The target is a DAPG hydrolase family protein from Micrococcales.

Target sequence: MFSFDEALDPRPLPRETGWERQSDGSLLVCVRTDLRGVTGKMFDWWFGSRPGTREYRWWHPLDHQSSSWTGGERGAVVGSTHVIIEDMTELKGLPLRVQFVEPTSVLSADAYHRAVADGNVSVAIAGRTADGHDGAVDEDGNLLGGRMLHLGRDTEWGMVLRSRFLIGSDLAETHSPTEIEKLIDEGIGPNLVQHCYEEFTYLSRVLPAIYAAESGAHLTRIW

Starting binder, a 63-residue minibinder: MEKKLEKELKELREQGFTPIYEEDFTVKRNKTISRYRALLFANEKGYRYILYDPDKDELDILR

A model of the two together, with the target as the first chain:
């Protein structure tokens, strides 16, 4: 059974990148991206900056179409919801939401805190995901759909990023595996792998320059 | 060669933009390989991002 905790191991994993249908019908997608010149601090800053449509299109010049944010505050990732339209390689015009949550919602708290203390985690961005811009919420306002994690570990050359998506996993309480398999097409796997690898590769090229420019004007934003 | 890019670069320089990032990259999707040059500029008021296709001499200005 898959566990998000495996991303915490600083050693090479048997599967850094790939996809696999889970026994509950959900689709696991794993993507490793090596972000040269990027630190976890820069990565966290990027999400906290709440990229609008312009910045979102800089992130992936080909696939990203629109971006808005609800909830939360600038400078803080947890509590905000990213409302987007994007392509995923050959899949076009997908409306999605990502509701950012504490990393310990998908990671074992003891394992996560130990990994941070040991210097094996420099950033963690966790979220609940859902198709569409409406509905798919529980009584408490939590998105129901899937879960995701971006886990970064700083290195001497940049950052190792492990992105993990467990698509449709929240539906297991109300749907059979067969029903989830019908809702979550396996073709998402290779398309999301390529999209995710591309977006963080492209981000790694621009983020240090943007971060330095914002730091150089550190009291005033340049637009 | 590259006439559209040269024109845009001149206009950006006149507006006080300086380059802060430039890179060539390729995208392989299905059987197609496309090549792009990404350029990001800044001045005291903002940013400009250009995606240039050198094979077609076409610009996409992402602003």
């Amino acid at each position: 059974m898959f566990s998000f905790d495996e991303a915490l191991d600083p050693r090479p994993l048997p599967r850094e990148t790939g996809w696999e249908r889970q026994s509950d019908g959900s689709l696991l997608v794993c993507v490793r991206t090596d972000l040269r010149g990027v630190t976890g601090k820069m990565f966290d800053w990027w999400f906290g900056s709440r990229p609008g449509t312009r910045e979102y299109r800089w992130w992936h010049p080909l696939d990203h179409q629109s971006s808005s944010w609800t909830g939360g505050e600038r400078g803080a990732v947890v509590g905000s919801t990213h409302v987007i339209i994007e392509d995923m390689t050959e899949l076009k015009g997908l409306p999605l939401r990502v509701q950012f949550v504490e990393p310990t919602s998908v990671l074992s708290a003891d394992a996560y805190h130990r990994a941070v203390a040991d210097g094996n985690v420099s950033v963690a961005i966790a979220g609940r995901t859902a198709d569409g811009h409406d509905g798919a919420v529980d009584e408490d306002g939590n998105l129901l759909g899937g879960r995701m994690l971006h886990l970064g570990r700083d290195t001497e050359w940049g950052m190792v990023l492990r992105s993990r998506f467990l698509i449709g996993s929240d539906l297991a309480e109300t749907h059979s595996p067969t029903e989830i398999e019908k809702l979550i097409d396996e073709g998402i796997g290779p398309n999301l792998v390529q999209h995710c690898y591309e977006e963080f590769t492209y981000l790694s090229r621009v983020l240090p320059a943007i971060y330095a420019a914002e730091s150089g004007a550190h009291l005033t934003r340049i637009w | 060669m590259e006439k559209k890019l040269e024109k845009e670069l001149k206009e950006l320089r006149e507006q006080g933009f300086t380059p802060i990032y430039e890179e060539d990259f390729t995208v392989k999707r299905n059987k197609t390989i496309s090549r792009y040059r990404a350029l990001l500029f800044a001045n005291e008021k903002g940013y400009r991002y250009i995606l240039y296709d050198p094979d077609k001499d076409e610009l996409d200005i992402l602003r």

Every structure and every effect on binding described here comes from a structure prediction model's scoring of the interface; nothing has been measured.

## E23K and I61V

Do the mutations E23K and I61V, made together in the starting design, reduce the binder's predicted affinity for the target?

Yes, they are predicted to reduce it sharply, so the starting design remains the baseline. In the baseline, E23 on the binder's first strand forms a salt bridge with the target's R205. K23 puts a positive charge near that positive residue, and repulsion probably contributes. I61, on strand 4, has no steady contact with the target. The model finds no reliable placement for this variant, so its new contacts can't be read.

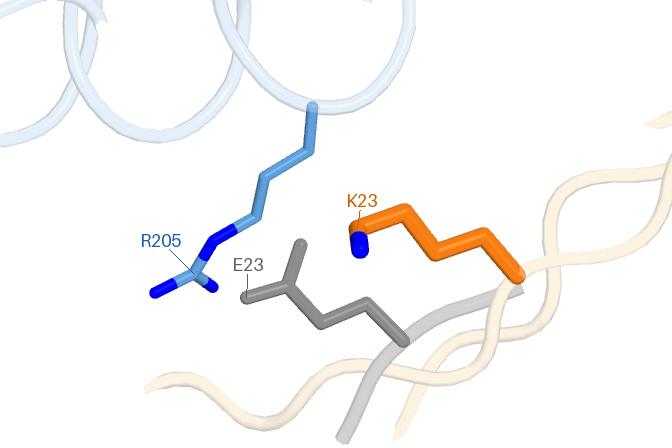
Close-up of E23K beside the target's R205, with the old side chain in gray, the new one in orange and the target in blue. Dashes in these pictures mark polar contacts in a single prediction; the discussion ignores those that don't recur across predictions.

## Y49N and R63N

Do Y49N and R63N, again made in the starting design, do anything to predicted binding at all?

Yes, the pair is predicted to weaken it. Y49, on strand 3, lies against the target's W58 and P61. Asparagine is smaller, polar and not aromatic, so it is probably a poor substitute there. R63, at the C-terminal end, holds the target's R54 through its backbone, which a new side chain affects only indirectly. The variant's pose is uncertain, the two effects can't be separated, and the baseline is unchanged.

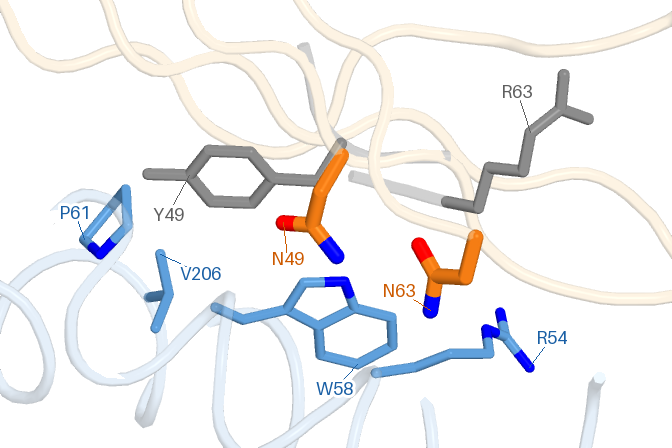
Close-up of Y49N and R63N, laid onto the earlier design's pose, with the target's R54, W58, P61 and V206.

## F25W, A42V and Y49F

What is the expected affinity change for the variant carrying F25W, A42V and Y49F?

An increase, and all three mutations enter the baseline. On strand 1, F25 touches the target's Y202, while W25 reaches P61, Y202 and R205. On strand 3, F49 keeps the contacts with W58 and P61 and adds V206. V42, on strand 2, touches nothing steadily, as A42 did before it. Broader aromatic contact may explain the gain, even though E23 loses its salt bridge with R205 and Y36 its contact with L62. The trial doesn't show which mutation matters most.

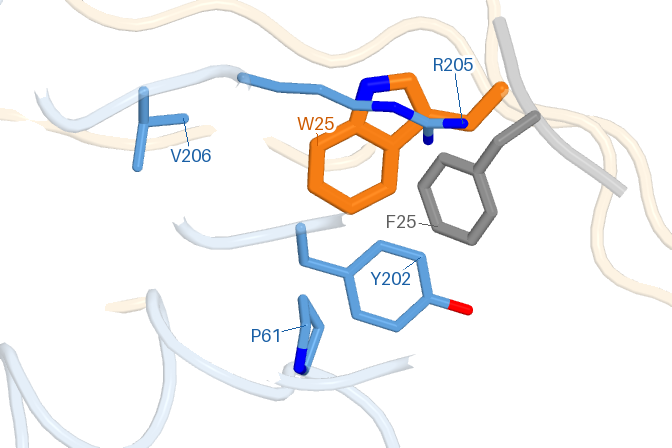
Close-up of F25W with the target's P61, Y202, R205 and V206.

## T26P, F49V and D55N

Is the variant with T26P, F49V and D55N predicted to be a stronger or weaker binder than the new baseline?

Weaker, by a wide margin, so none of the three is kept. F49 packs against the target's W58, P61 and V206; valine is greasy too, but smaller and not aromatic, so it probably covers less of that surface. T26 on strand 1 and D55 in a loop have no steady target contact, yet either change could contribute. No trustworthy pose emerges to settle the matter.

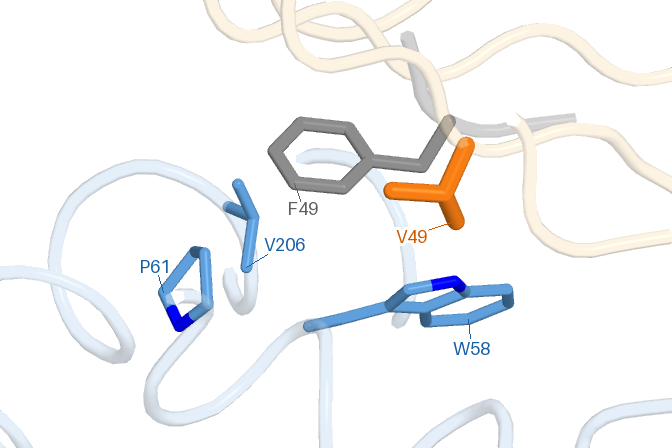
Close-up of F49V, laid onto the earlier design's pose, with the target's W58, P61 and V206.

## L40R and K45R

Do L40R and K45R reduce the binder's predicted affinity?

Yes, they are expected to reduce it greatly, and the baseline stands. L40, on strand 2, rests against the target's I210, a greasy contact. Arginine brings a charge to that spot, which is a likely reason for the loss. K45R keeps the positive charge at a loop position with no steady target contact, so it looks the less likely culprit, though the pair is never split. The model can't place this variant with confidence.

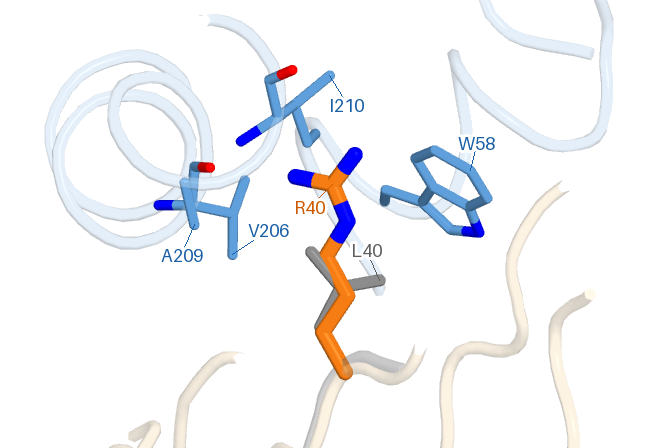
Close-up of L40R, laid onto the earlier design's pose, with the target's W58, V206, A209 and I210.

## Y21L, R29Q and R63L

Do Y21L, R29Q and R63L do anything to predicted binding?

Yes, together they are predicted to weaken it severely, and the baseline is kept. On strand 1, R29 forms salt bridges with the target's D63 and E198, hydrogen-bonds to H60 and packs on T89. Glutamine has no charge and can't form those salt bridges, a plausible cause of much of the loss. Y21, which touches R205 and V206, and R63, which bonds to R54 through its backbone, change as well, so the blame can't be assigned. The variant's own pose is unreliable.

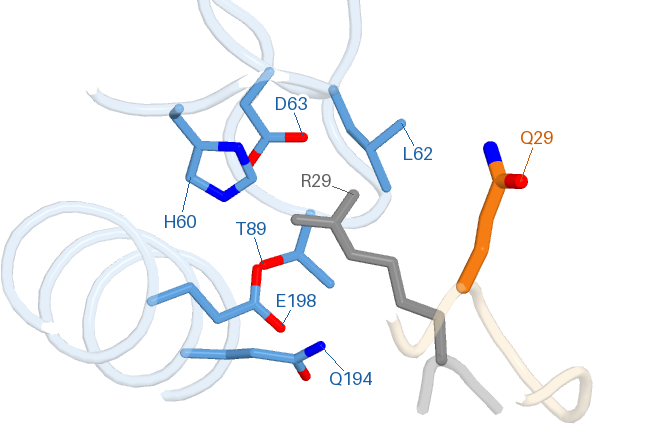
Close-up of R29Q with the target's H60, L62, D63, T89, Q194 and E198.

## Y21L, N30Q and L62V

What is the expected affinity change for the variant with Y21L, N30Q and L62V?

A large decrease, so the baseline holds. This time the pose is readable. L21 still touches the target's V206 but not R205. Q30, in a loop, rests on E90 without the hydrogen bond N30 makes. V62, on strand 4, meets R57 and W58 but loses P61 and the backbone hydrogen bond to W58. E23 regains its salt bridge with R205, which evidently doesn't make up the difference. Several small losses may add up here, with no single one shown to dominate.

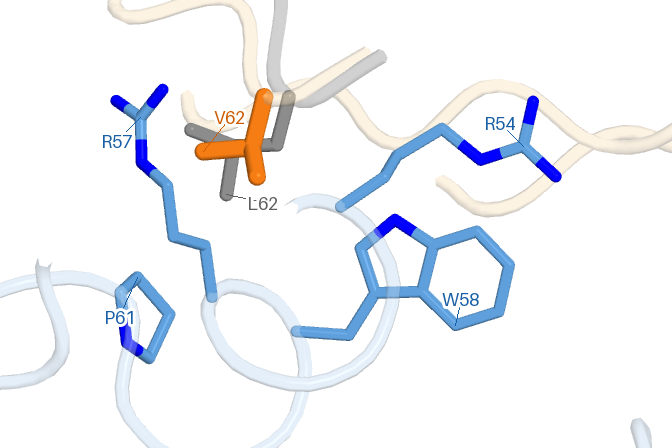
Close-up of L62V with the target's R54, R57, W58 and P61.

## E23S

Is the E23S variant predicted to be a stronger or weaker binder than the baseline?

Neither; it is predicted to be about on par, and the baseline keeps E23. Since W25 and its companions came in, E23 has had only a faint contact with the target's R205, and S23 has no steady one. Removing a negative charge that is no longer in a salt bridge probably costs little.

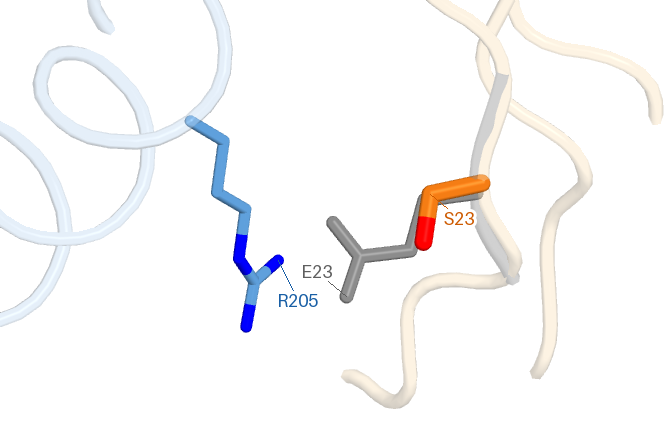
Close-up of E23S with the target's R205.

## I20T, E23N and L51R

Do I20T, E23N and L51R reduce the binder's predicted affinity?

Yes, they are predicted to reduce it, and the baseline stays as it is. The binder shifts on the target. T20 gives up I20's contact with A209 for a faint one with L219. N23 and R51 both gain hydrogen bonds, to the backbones of R205 and R57, and R51 also packs on W58. W25 trades P61 for V206. New polar contacts, then, don't guarantee a gain; swapping greasy I20 and L51 for polar side chains may cost more than those bonds return.

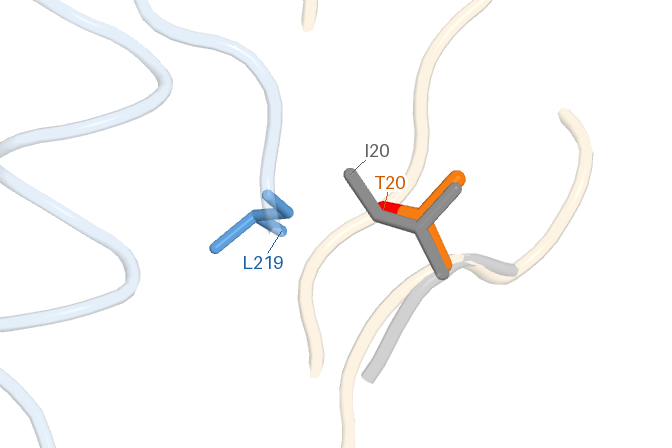
Close-up of I20T with the target's L219, the old binder laid onto the new pose.

## V27A and Y47A

Do V27A and Y47A do anything to predicted binding?

Yes, the pair is predicted to weaken it drastically, and neither mutation is kept. Y47, on strand 3, packs against the target's W58, I210, A213, E214 and W223 and hydrogen-bonds to E214. Alanine is too small to cover that surface and can't make the side-chain bond, so Y47A is the likelier cause. V27, on strand 1, only grazes L62 and Y202. The variant has no dependable pose, and the two mutations aren't tested apart here.

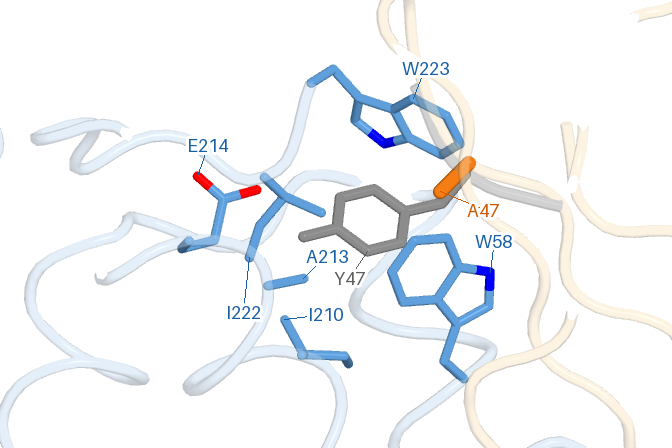
Close-up of Y47A, laid onto the earlier design's pose, with the target's W58, I210, A213, E214, I222 and W223.

## R29N, L62V and R63E

What is the expected affinity change for the variant with R29N, L62V and R63E?

A steep decrease, leaving the baseline as it was. N29 is shorter than R29 and uncharged, so the salt bridges with the target's D63 and E198 can't form, which probably hurts. L62V alters a residue that packs on R57 and P61, and R63E reverses the charge at the binder's last residue. Any of these could contribute, and the model gives no firm pose to compare.

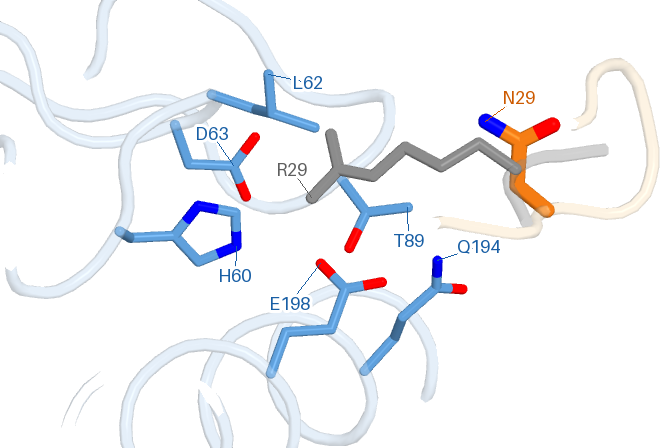
Close-up of R29N with the target's H60, L62, D63, T89, Q194 and E198.

## Y36F

Is the Y36F variant predicted to be a stronger or weaker binder than the baseline?

Far weaker, so Y36 stays. The mutation removes only a hydroxyl from strand 2, and Y36 has just a slight contact with the target's L62. The contacts don't explain so large a drop, and the variant's pose is too uncertain to help. Because the mutation is made alone, though, the predicted loss belongs to it.

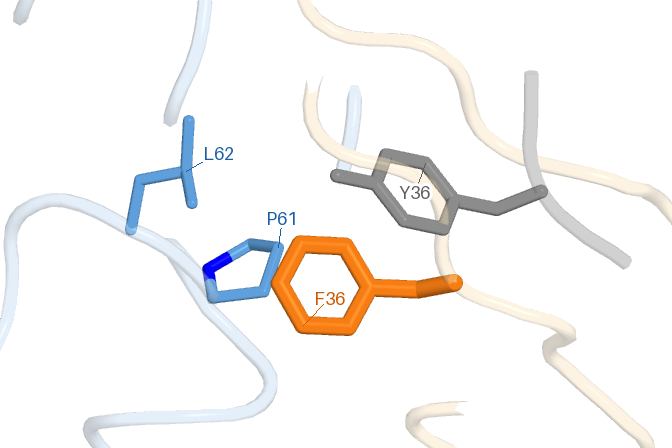
Close-up of Y36F with the target's P61 and L62.

## R29H and N30R

Do R29H and N30R reduce the binder's predicted affinity?

Yes, by a large predicted margin, and the baseline is retained. Histidine is shorter than arginine and carries less positive charge, so it probably serves the target's D63 and E198 poorly. N30 hydrogen-bonds to E90; R30 would bring an opposite charge to that residue, yet the pair still fares badly. No reliable pose shows where either new side chain goes.

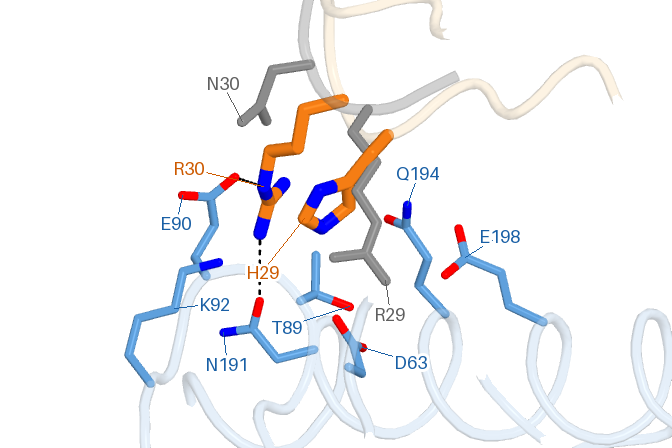
Close-up of R29H and N30R with the target's D63, T89, E90, K92, N191, Q194 and E198.

## E23S and L51F

Do E23S and L51F do anything to predicted binding?

Yes, they are predicted to strengthen it, and both join the baseline. E23S alone is neutral in this same background, so the gain points to L51F or to the two acting together. L51, on strand 3, only brushes the target's P61, while F51 packs on W58 and V206, and the larger aromatic surface probably helps. The binder also shifts: Y21 now bonds to the backbone of R205 and touches A209, and W25 gains V206, while I20 loses A209.

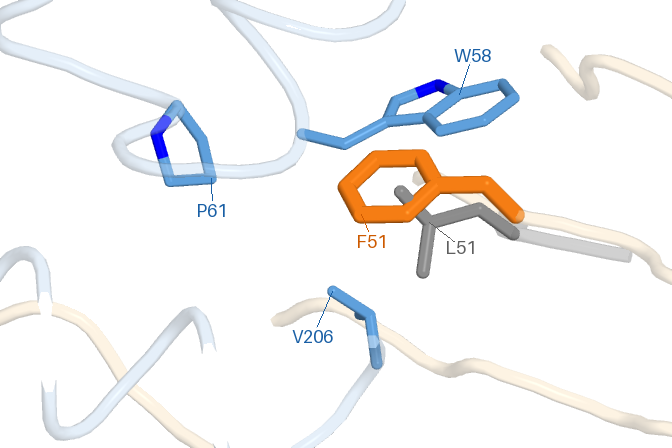
Close-up of L51F with the target's W58, P61 and V206, the old binder laid onto the new pose.

## R37I

What is the expected affinity change for the R37I variant?

An increase, and I37 enters the baseline. Position 37 is on strand 2, and neither arginine nor isoleucine has a steady contact with the target. The contacts therefore don't explain the gain. Any benefit would have to be indirect, and the prediction doesn't show how.

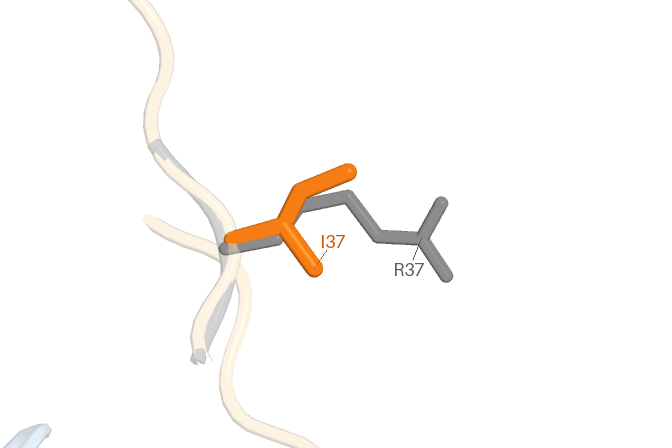
Close-up of R37I, where no target residue is close enough to be drawn.

## N30D

Is the N30D variant predicted to be a stronger or weaker binder than the baseline?

Neither; it is expected to be roughly equal, so N30 is kept. In the current pose N30 only skims the target's E90. D30 places a negative charge near that negative residue, which is unfavorable in principle, but the contact may be too slight for it to matter much.

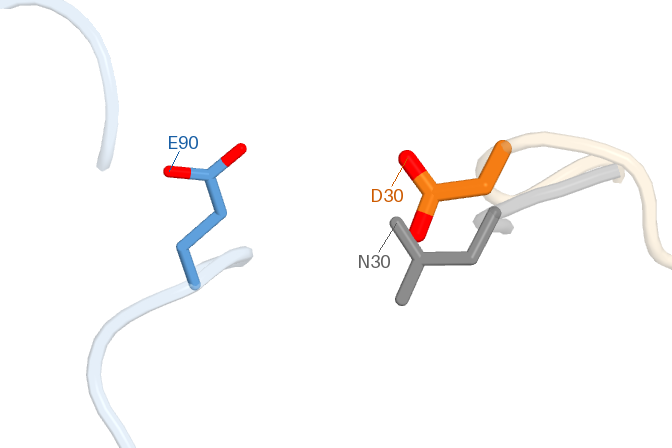
Close-up of N30D with the target's E90.

## R29Y, Y47N and D60V

Do R29Y, Y47N and D60V reduce the binder's predicted affinity?

Yes, they are predicted to reduce it heavily, and the baseline keeps all three original residues. Each has real work at the interface: R29 pairs with the target's D63 and E198, Y47 packs on A212, A213 and G216, and D60, on strand 4, hydrogen-bonds to W58 and packs on R54. Tyrosine and valine carry no charge, and asparagine is smaller than tyrosine, so several contacts are probably lost at once. The pose isn't reliable enough to say which loss counts most.

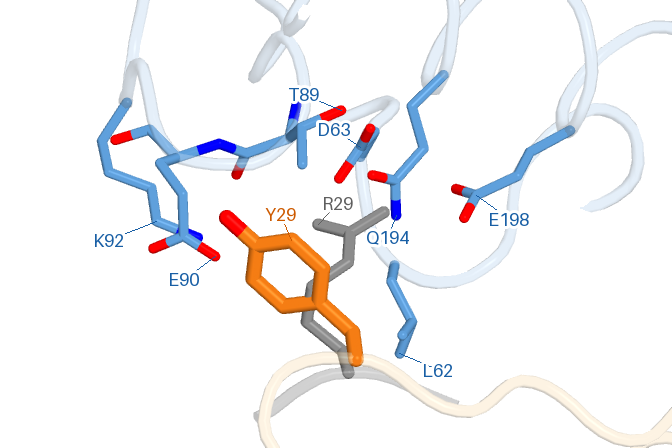
Close-up of R29Y, laid onto the earlier design's pose, with the target's L62, D63, T89, E90, K92, Q194 and E198.

## E6N, V27A and S34H

Do E6N, V27A and S34H do anything to predicted binding?

Yes, they are predicted to strengthen it, and all three are carried forward. A27 still touches the target's L62 and Y202, as V27 does. On strand 2, H34 packs on L62, which S34 only grazes, and this larger side chain may be part of the gain. N6, on the helix, has no steady target contact, like E6. Elsewhere, S23 gains a hydrogen bond to the backbone of R205 and F49 loses V206. The credit can't be divided.

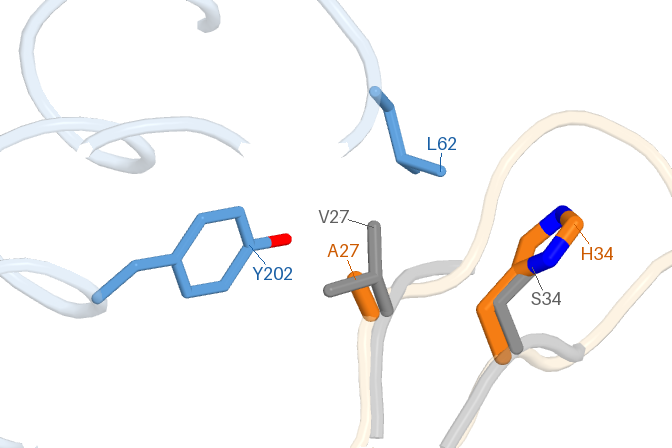
Close-up of V27A and S34H with the target's L62 and Y202.

## The best design

This last variant is the overall best, predicted to bind far more strongly than the starting design. It carries E6N, E23S, F25W, V27A, S34H, R37I, A42V, Y49F and L51F.

Final binder sequence: MEKKLNKELKELREQGFTPIYESDWTAKRNKTIHRYIALLFVNEKGYRFIFYDPDKDELDILR

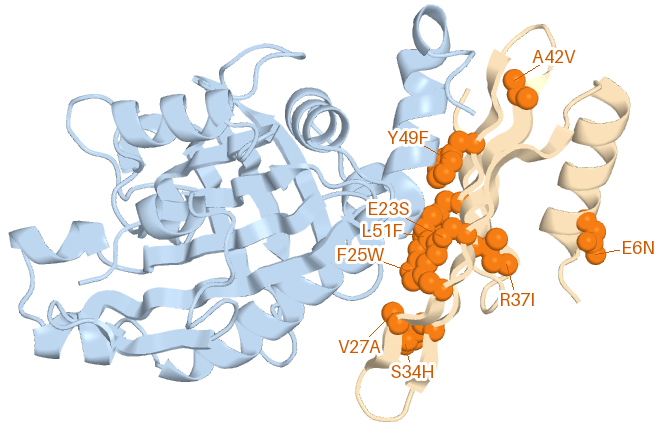
The whole final complex, with the target in pale blue, the binder in pale orange and the side chains that differ from the start as orange spheres.

## What this target wants from a binder

The predictions favor a broad aromatic and greasy face with a few well-placed polar contacts. Positions 25, 49 and 51 suit large aromatics, which meet the target's W58, Y202 and V206 region. The case is clearest for F51, since its partner E23S is neutral alone. Y47 also looks worth keeping: alanine and asparagine both appear only in failing variants, though never alone.

At 29, the predictions favor arginine, facing the target's D63 and E198. Glutamine, asparagine, histidine and tyrosine all appear in variants that fare far worse, always with other mutations. Position 23, near R205, accepts serine, while lysine is best avoided.

Position 40 seems to want a greasy side chain, and Y21 and L62 are safer left alone, with the same caution about combined mutations. Y36 should stay, although its contacts don't say why. Alanine at 27 is compatible with a gain when Y47 is intact. R37I is a reminder that a residue with no target contact can still matter.

Above all, avoid placing charge on greasy patches, shrinking the central aromatics or giving up R29's charge.